The target is an FHA domain-containing protein from a bacterium, and its sequence, possibly one domain of a longer protein, reads: MRGRLIVQATQAVLPLPVGRSEVFIGREDPVSNVFPDIDLTDHGGDEGGVSRRHARIFVQGGQLYLEDLNSTNFTYVNQQKLTPGQPHPLSNGDEIRFGRVKLTFSM
The binder is a nanobody, and its starting sequence is: QVQLVESGGGLVQAGGSLRLSCAASGFTGRIRDSYWYRQAPGKEREWVAAIVGRTGGTEYADSVKGRFTISRDNAKNTVYLQMNSLKPEDTAVYYCYVPRRSGYWGQGTQVTVSA

Here is the predicted structure of the unmutated complex.
């Protein structure tokens, strides 16, 4: 799995971990032992309503997919709200929103 | 009061090395992600390197891959940029950035690479 998320408000780069087939996105919570691979806590995640376990990106058949993990404030791709639990194909240049946090996916 | 203070810039000949430091103070809680940016005269500020998350995952701009290494010392709240094999095109003011709320920037440190 290769690529990065770019926070639109700040242009901060969040690399996807190399060599992984699945990565989790959300907001860190040490009390409940939640440590997402892509941690949005300091990128507006609290203010933007990002869930601790918000979404995942995974590879299937050579294709990247994004799946909402029943988040409180939803996941959007190119302004389209994702159905929780239903994988959505992820392509280079896609605009992603987790709650109110906007990012761009780049390969 | 939150502060980011860069140091370690200077004048160096092409092929040389420099190590930049960014000391952070005044932050509450752990600093999760740290970044280096640079701005050359007449150009827009550009991203150079990132170190993110608990595991310290790193990524680099293509122009510096293999030559620059970002690292951090969490006990000192300090992030570093080791710059090797420097080229004249690396000449810029280098800025430390920590995302938190609207983000915090250092004042920058000048790096000048002579031919």
């Amino acid at each position: 799995m290769r690529g990065r998320l770019i926070v639109q408000a700040t242009q901060a780069v969040l690399p996807l971990p190399v060599g992984r087939s699945e990565v989790f996105i959300g907001r860190e919570d040490p009390v409940s032992n939640v440590f997402p691979d892509i941690d949005l806590t300091d990128h507006g995640g609290d203010e933007g309503g990002v869930s601790r376990r918000h979404a995942r990106i995974f590879v299937q058949g050579g294709q990247l997919y994004l799946e909402d993990l029943n988040s409180t404030n939803f996941t959007y791709v190119n302004q389209q709200k994702l159905t929780p639990g239903q994988p959505h194909p992820l392509s280079n240049g896609d605009e992603i929103r987790f709650g109110r946090v906007k990012l761009t996916f780049s390969m | 009061q939150v502060q980011l203070v860069e140091s370690g810039g200077g004048l160096v000949q092409a092929g040389g090395s420099l190590r930049l430091s960014c000391a952070a103070s005044g932050f509450t809680g752990r600093i999760r992600d740290s970044y280096w940016y640079r701005q050359a005269p007449g150009k827009e500020r550009e991203w150079v390197a990132a170190i993110v998350g608990r595991t310290g995952g790193t990524e680099y701009a293509d122009s510096v891959k293999g030559r620059f290494t970002i690292s951090r010392d969490n006990a000192k709240n300090t992030v570093y940029l080791q710059m090797n094999s420097l080229k004249p095109e690396d000449t810029a003011v280098y800025y430390c950035y920590v995302p938190r709320r609207s983000g915090y920037w250092g004042q920058g440190t000048q790096v000048t690479v002579s031919a």
Every structure here is a computed model, and every verdict on binding comes from calculation, not from an experiment.

The first variant is G29I, in CDR1 of the binder; residues are simply counted along each chain, not by an antibody scheme. G29I is likely a large setback. Position 29 has no steady contact with the target before or after the swap. What changes is its neighbor, the binder's R32, which loses its packing on the target's T41 and D42 and its salt bridge with D42. Perhaps the bulkier isoleucine disturbs the loop that carries R32. The starting design remains the incumbent.

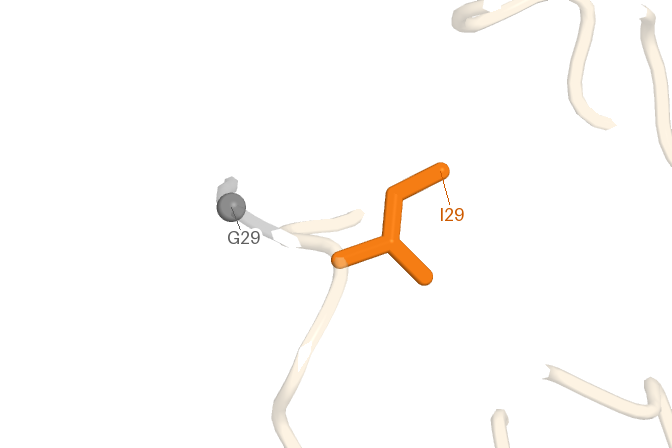
Close-up of G29I, old side chain gray and new one orange; no target residue is close enough to be drawn. These views use one predicted model apiece and draw its polar contacts as dashes; the text follows the consensus of the predictions, so the two can differ.

Next is V52I, in CDR2. The V52I variant's predicted binding to the target underperforms the incumbent, plainly though not drastically. The valine packs on the target's P15, and the isoleucine still does. So the contact list doesn't explain the drop. One possibility is that this spot has little room for a larger side chain, but that is only an inference. The starting design stays in place.

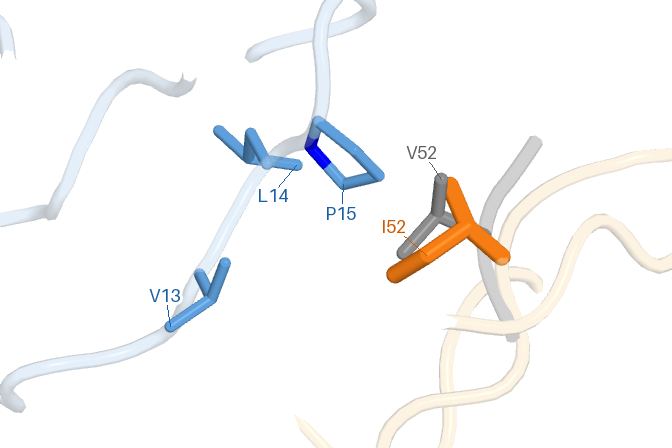
Close-up of V52I beside the target's V13, L14 and P15.

Now to CDR3, and P99L. Computed for P99L: much weaker binding to the target. The proline packs on the target's H43. The leucine keeps that contact and adds packing on D42, while the binder's R101 gains a hydrogen bond to D42 through its own backbone. Against that, R30 loses its salt bridge with the target's E28, and R32 loses its packing on T41 and D42. The local gain seems to come at the expense of the arginines in CDR1. The incumbent is unchanged.

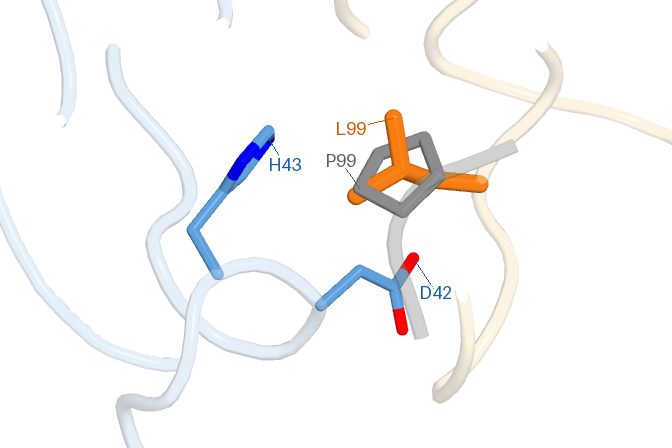
Close-up of P99L beside the target's D42 and H43.

Back in CDR1, the variant is R32T. Now, when it comes to R32T, binding to the target is predicted to get much worse. In the incumbent, R32 forms salt bridges with three acidic target residues, E28, D39 and D42, and packs on T41 and D42. The threonine makes only a slight contact with D42. Threonine carries no charge, so it can't replace those salt bridges, which is a likely reason for the drop. Elsewhere, R30 loses its salt bridge with E28, and the binder's E59 no longer packs on R4 of the target. The starting design holds its place.

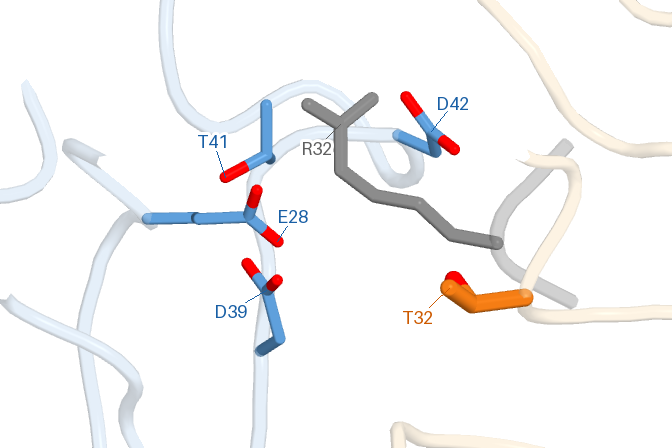
Close-up of R32T beside the target's E28, D39, T41 and D42.

The next variant has two swaps, G29S in CDR1 plus G57A in CDR2. G29S + G57A is likely an improvement. Serine at 29, like the glycine before it, has no steady contact with the target. Alanine at 57 gains a light touch on the target's P15, where glycine had nothing steady. A small nonpolar methyl group beside a proline is a reasonable match, but the swaps came together, so neither can claim the credit. Both are carried forward, and this is the new incumbent.

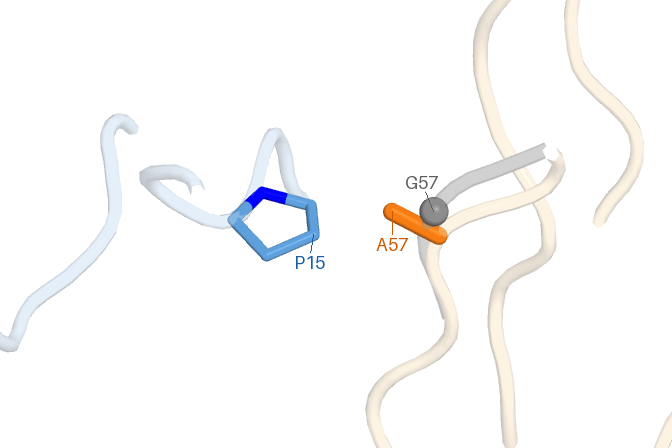
Close-up of G57A beside the target's P15.

From that design, the swap is R30V, in CDR1. The R30V variant's predicted binding to the target falls far below the incumbent's. R30 forms a salt bridge with the target's E28, and the valine has no steady contact at all. An uncharged side chain can't pair with a glutamate, which probably contributes. The effect also spreads: R32 loses its salt bridges with D39 and D42 and its packing on T41. R30 goes back in.

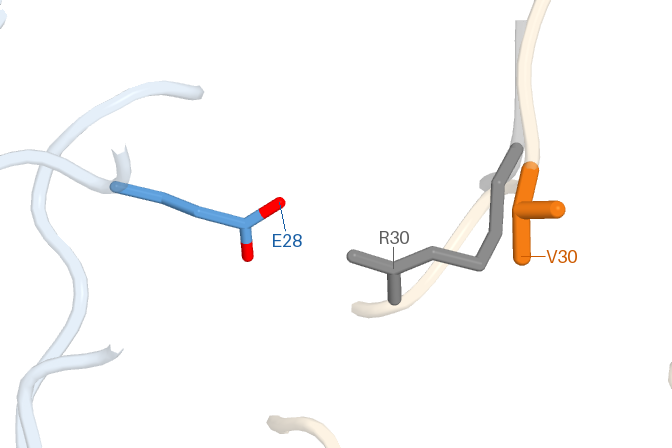
Close-up of R30V beside the target's E28.

Two CDR1 positions change in the next variant, R32E plus Y35F. Computed for R32E + Y35F: much weaker binding to the target. In the incumbent, R32 has its salt bridges with E28, D39 and D42, while Y35 packs on the target's A12 and V13 and uses its side chain to hydrogen-bond to V13's backbone. For the variant, the model gives no pose reliable enough to compare contacts. Still, a glutamate facing three acidic residues would be expected to meet repulsion. Phenylalanine also lacks tyrosine's hydroxyl, and the pair can't be separated here. The incumbent stands.

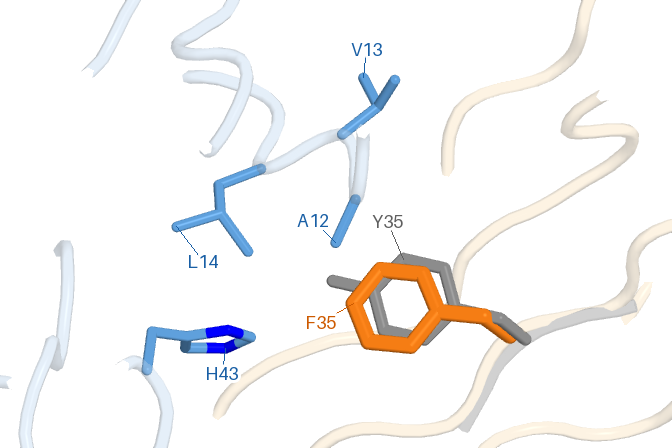
Close-up of Y35F beside the target's A12, V13, L14 and H43.

One position along from R32 is D33, and the swap is D33G. Now, when it comes to D33G, binding to the target is expected to get much worse. D33 makes a hydrogen bond to the target's H43. Glycine has no side chain to offer, and the contact disappears, which likely accounts for at least part of the loss. The side chain of Y37, a framework residue, gains a hydrogen bond to the backbone of the target's Q11, but that doesn't rescue the prediction. D33 stays.

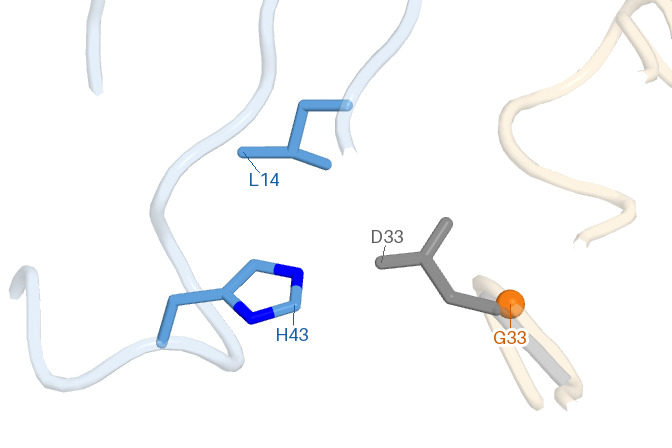
Close-up of D33G beside the target's L14 and H43.

Over to CDR3, near its end, for G103S. G103S is likely an improvement. The glycine has no steady contact, while the serine lightly touches the target's T10. Y37 also gains its hydrogen bond to the backbone of Q11. Serine and threonine are both small and polar, so they should be comfortable neighbors, though so light a touch may not explain the whole gain. G103S is carried forward, alongside G29S and G57A, and the incumbent is updated.

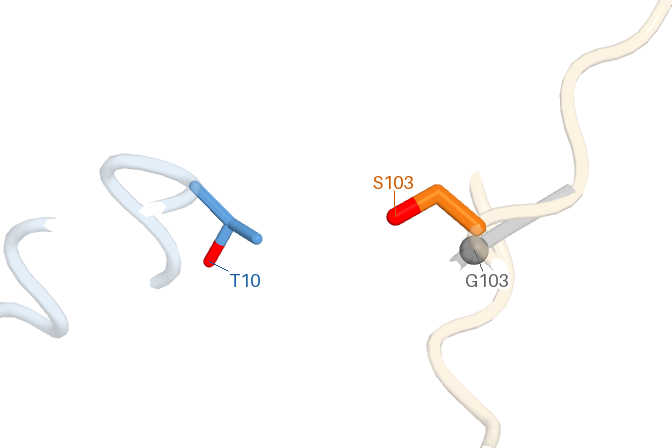
Close-up of G103S beside the target's T10.

The following variant is Y35W, in CDR1. The Y35W variant's predicted binding to the target falls well short of the incumbent's. The contacts alone wouldn't tell you so. Tyrosine packs on the target's A12, V13 and H43 and hydrogen-bonds to V13's backbone. Tryptophan keeps all of that and adds packing on L14, and the binder's R54 gains a salt bridge with E28. Perhaps the larger ring system strains the fit, but the contact list doesn't show it. The tyrosine is kept.

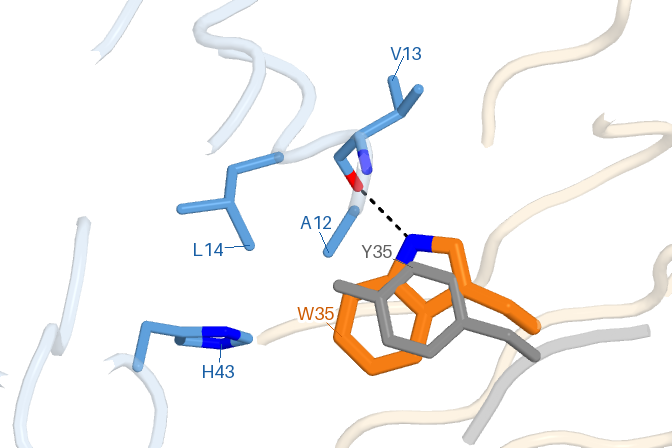
Close-up of Y35W beside the target's A12, V13, L14 and H43.

CDR2 comes next, with V52S plus E59W. Computed for V52S + E59W: much weaker binding to the target. In the incumbent, V52 packs on P15, while E59 packs on R4 and P15 and forms a salt bridge with R4. The variant's model isn't reliable enough to say what replaces them. What chemistry does say is that tryptophan has no negative charge to pair with R4. Serine is also less greasy than valine, and nothing here splits the blame between the two. Neither swap is kept.

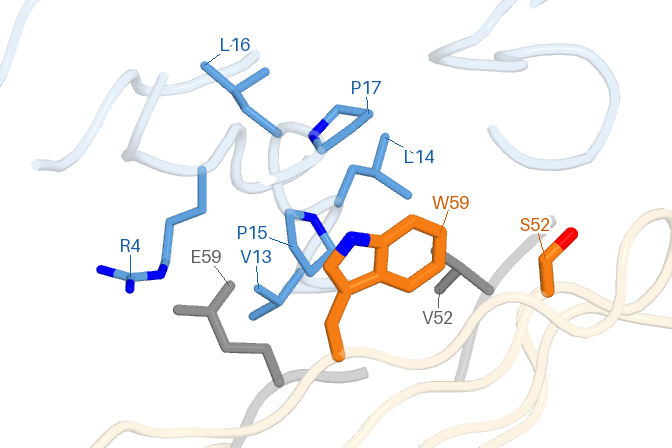
Close-up of V52S and E59W beside the target's R4, V13, L14, P15, L16 and P17.

Position 59 again, now with E59Y alone. Now, when it comes to E59Y, binding to the target is predicted to get much worse. The tyrosine still packs on P15, but both the packing on R4 and the salt bridge with it are gone. That lost charge pairing is the likeliest culprit. V52 also loses its packing on P15. Y97, in CDR3, gains a hydrogen bond to T10 and packing on A12, evidently not enough to compensate. The glutamate remains.

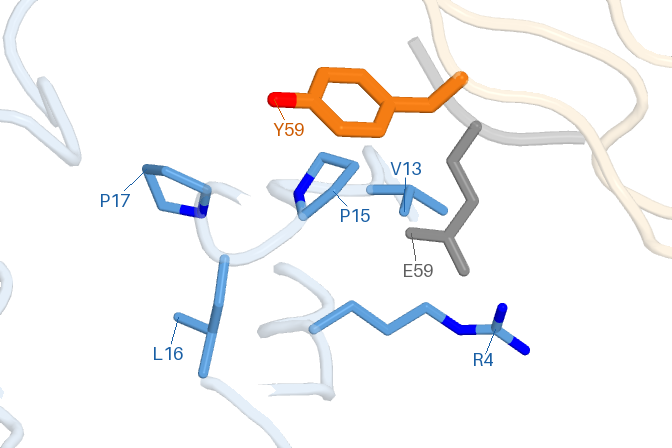
Close-up of E59Y beside the target's R4, V13, P15, L16 and P17.

The next variant joins R30K to Y35W, both in CDR1. R30K + Y35W is likely a large setback. In this incumbent, R30 only grazes the target's E28, and the lysine has no steady contact. Tryptophan at 35 again keeps tyrosine's contacts and adds L14. R100 gains packing on D42, while R101 loses a salt bridge with the target's E47. Since Y35W does about as badly by itself, the tryptophan could account for the result, and the lysine's own effect stays unknown. The incumbent is unchanged.

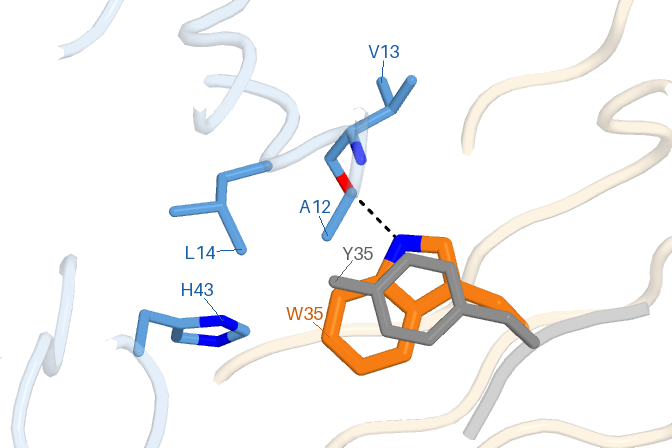
Close-up of Y35W, from the variant that also carries R30K, beside the target's A12, V13, L14 and H43.

Still in CDR1, the swap is I31G. The I31G variant's predicted binding to the target outperforms the incumbent's. Position 31 has no steady contact before or after. The changes are elsewhere: in CDR2, R54 now packs on the target's D37, and T55 packs on P17 and D37. There are losses too, namely R32's salt bridge with E28, Y37's hydrogen bond to Q11's backbone and R101's salt bridge with E47. Glycine is small and flexible, so it may let the binder settle differently. I31G is carried forward, making a new incumbent.

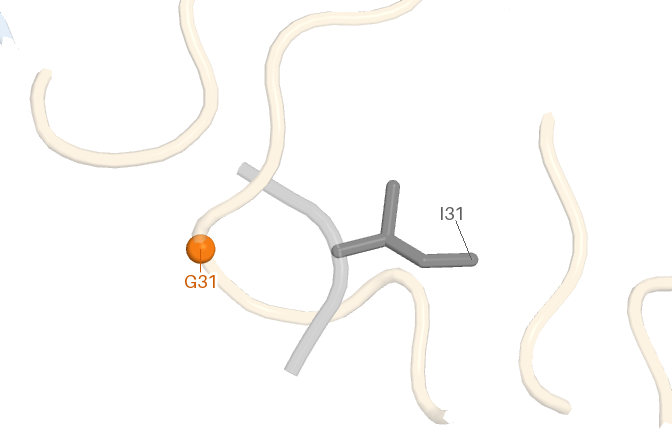
Close-up of I31G, with the old binder laid onto the new pose; no target residue is close enough to be drawn.

Two CDR2 swaps follow, T55S plus E59D. Computed for T55S + E59D: much weaker binding to the target. Serine at 55 loses the threonine's packing on P17 and D37. Aspartate at 59 keeps the salt bridge with R4 and the packing on P15, but no longer packs on R4. Nearby, R54 loses D37, and A57 loses P15 and P17. Both new side chains are smaller than the old, which may leave this edge of the interface loosely filled. Which swap matters more is unresolved. Neither is kept.

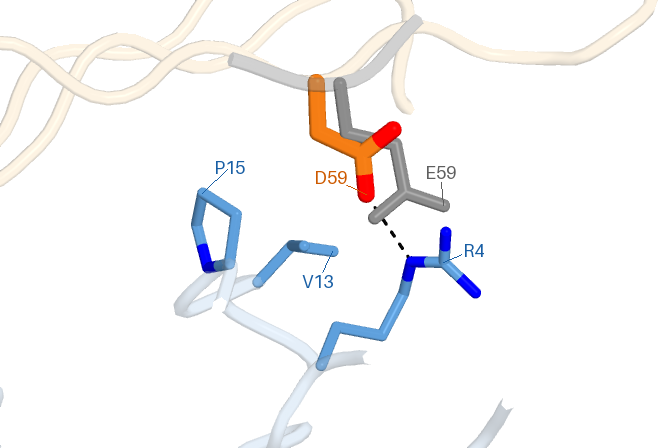
Close-up of E59D beside the target's R4, V13 and P15.

Position 52 returns with V52Y. Now, when it comes to V52Y, binding to the target is predicted to get much worse. In this incumbent, the valine packs on the target's L14 and P15. The variant's model is too uncertain to trust its contacts, so the reason has to stay tentative: tyrosine is far bulkier than valine, and it may simply not fit. The valine is retained.

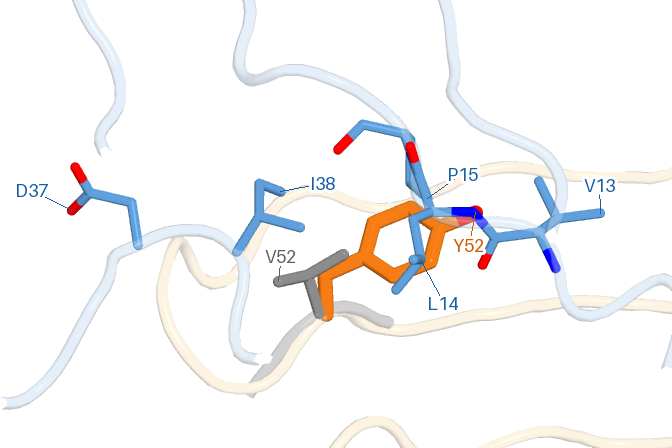
Close-up of V52Y, with the variant laid onto the earlier design's pose, beside the target's V13, L14, P15, D37 and I38.

The next variant pairs G31F in CDR1 with T55N in CDR2. G31F + T55N is likely a large setback. Phenylalanine at 31 finds no steady contact, and asparagine at 55 loses the threonine's packing on P17 and D37. R54 and A57 also lose contacts, with D37 and P15 respectively. R32 picks up salt bridges with E28 and D39 but gives up the one with D42, and Y37 regains its hydrogen bond to Q11's backbone. The lost CDR2 packing may matter most, though the two swaps can't be told apart. The incumbent stays.

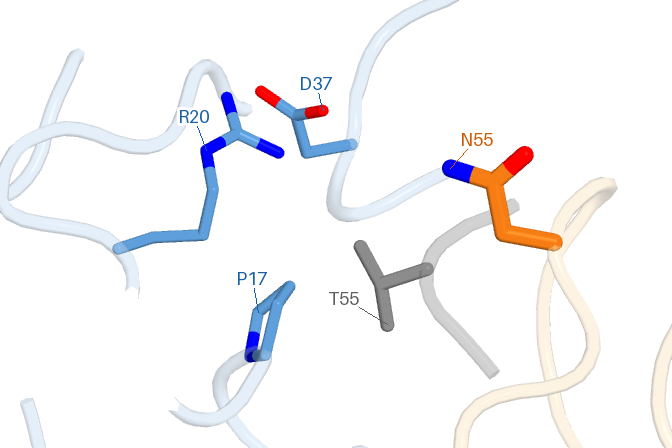
Close-up of T55N beside the target's P17, R20 and D37.

Now Y35N in CDR1 plus P99S in CDR3. The Y35N + P99S variant's predicted binding to the target falls far below the incumbent's. Asparagine keeps the packing on A12 and the hydrogen bond to V13's backbone, but loses the packing on V13 and H43. Serine at 99 still packs on H43 and adds a hydrogen bond to it. R32 gains a salt bridge with E28, and A50 packs on V13. The loss of tyrosine's aromatic ring is a plausible cause, but serine's share can't be ruled out. Both original residues stay.

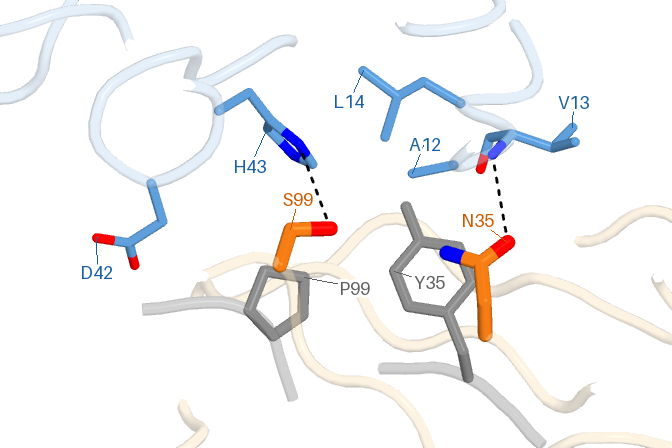
Close-up of Y35N and P99S beside the target's A12, V13, L14, D42 and H43.

The next variant is R32H, in CDR1. Computed for R32H: essentially unaltered binding to the target. In this incumbent, R32 has one listed contact, a salt bridge with D42. Histidine replaces it with a hydrogen bond to D42, and E59 gains packing on V13. Histidine can still offer D42 a polar partner, which may be why little changes. With no clear gain, the arginine is retained.

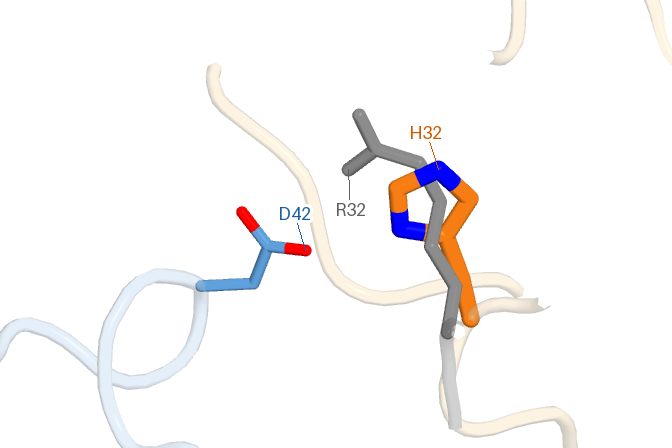
Close-up of R32H beside the target's D42.

That was the last variant, so the best design overall is the incumbent from I31G, carrying G29S, I31G, G57A and G103S. It is predicted to bind far better than the starting design, and its modelled interface is a confident one. Its sequence is: QVQLVESGGGLVQAGGSLRLSCAASGFTSRGRDSYWYRQAPGKEREWVAAIVGRTGATEYADSVKGRFTISRDNAKNTVYLQMNSLKPEDTAVYYCYVPRRSSYWGQGTQVTVSA

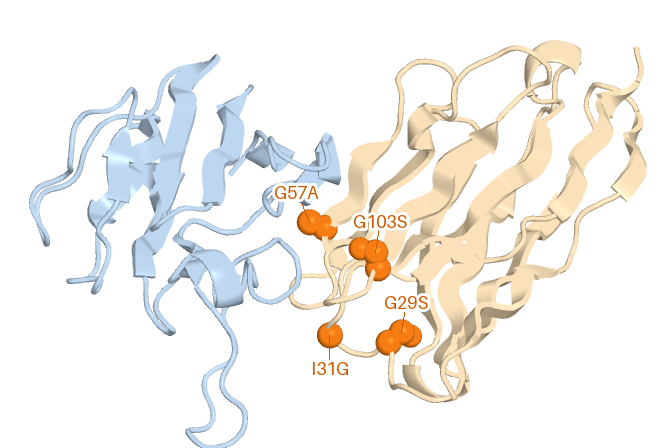
The whole final complex, target pale blue and binder pale orange, with the side chains that differ from the start shown as orange spheres.

So what does this target want from a binder? The predictions favor a tyrosine at 35, packed on the target's A12, V13 and H43 and bonded to V13's backbone. Tryptophan fails there even alone; phenylalanine and asparagine fail only in company. At 59 they favor glutamate, whose charge meets R4 and whose length seems to help, though the shorter aspartate was tested only alongside T55S. Position 52 wants a compact, greasy valine against L14 and P15: isoleucine is worse, tyrosine much worse.

Around H43, keep D33 for its hydrogen bond and P99 for its packing. Facing D42, position 32 wants a side chain that can pair with an acid. Arginine and histidine look equivalent in the final setting, while threonine did badly in the starting one. Avoid acidic side chains near the target's E28, D39 and D42. Threonine at 55 and alanine at 57 appear to suit the stretch around P15, P17 and D37, though neither was isolated.

Finally, look beyond direct contacts. Glycine at 31 helps without touching the target, and isoleucine at 29 hurts without touching it either. In these loops, the predictions favor small residues that leave the contact-making side chains free to do their work.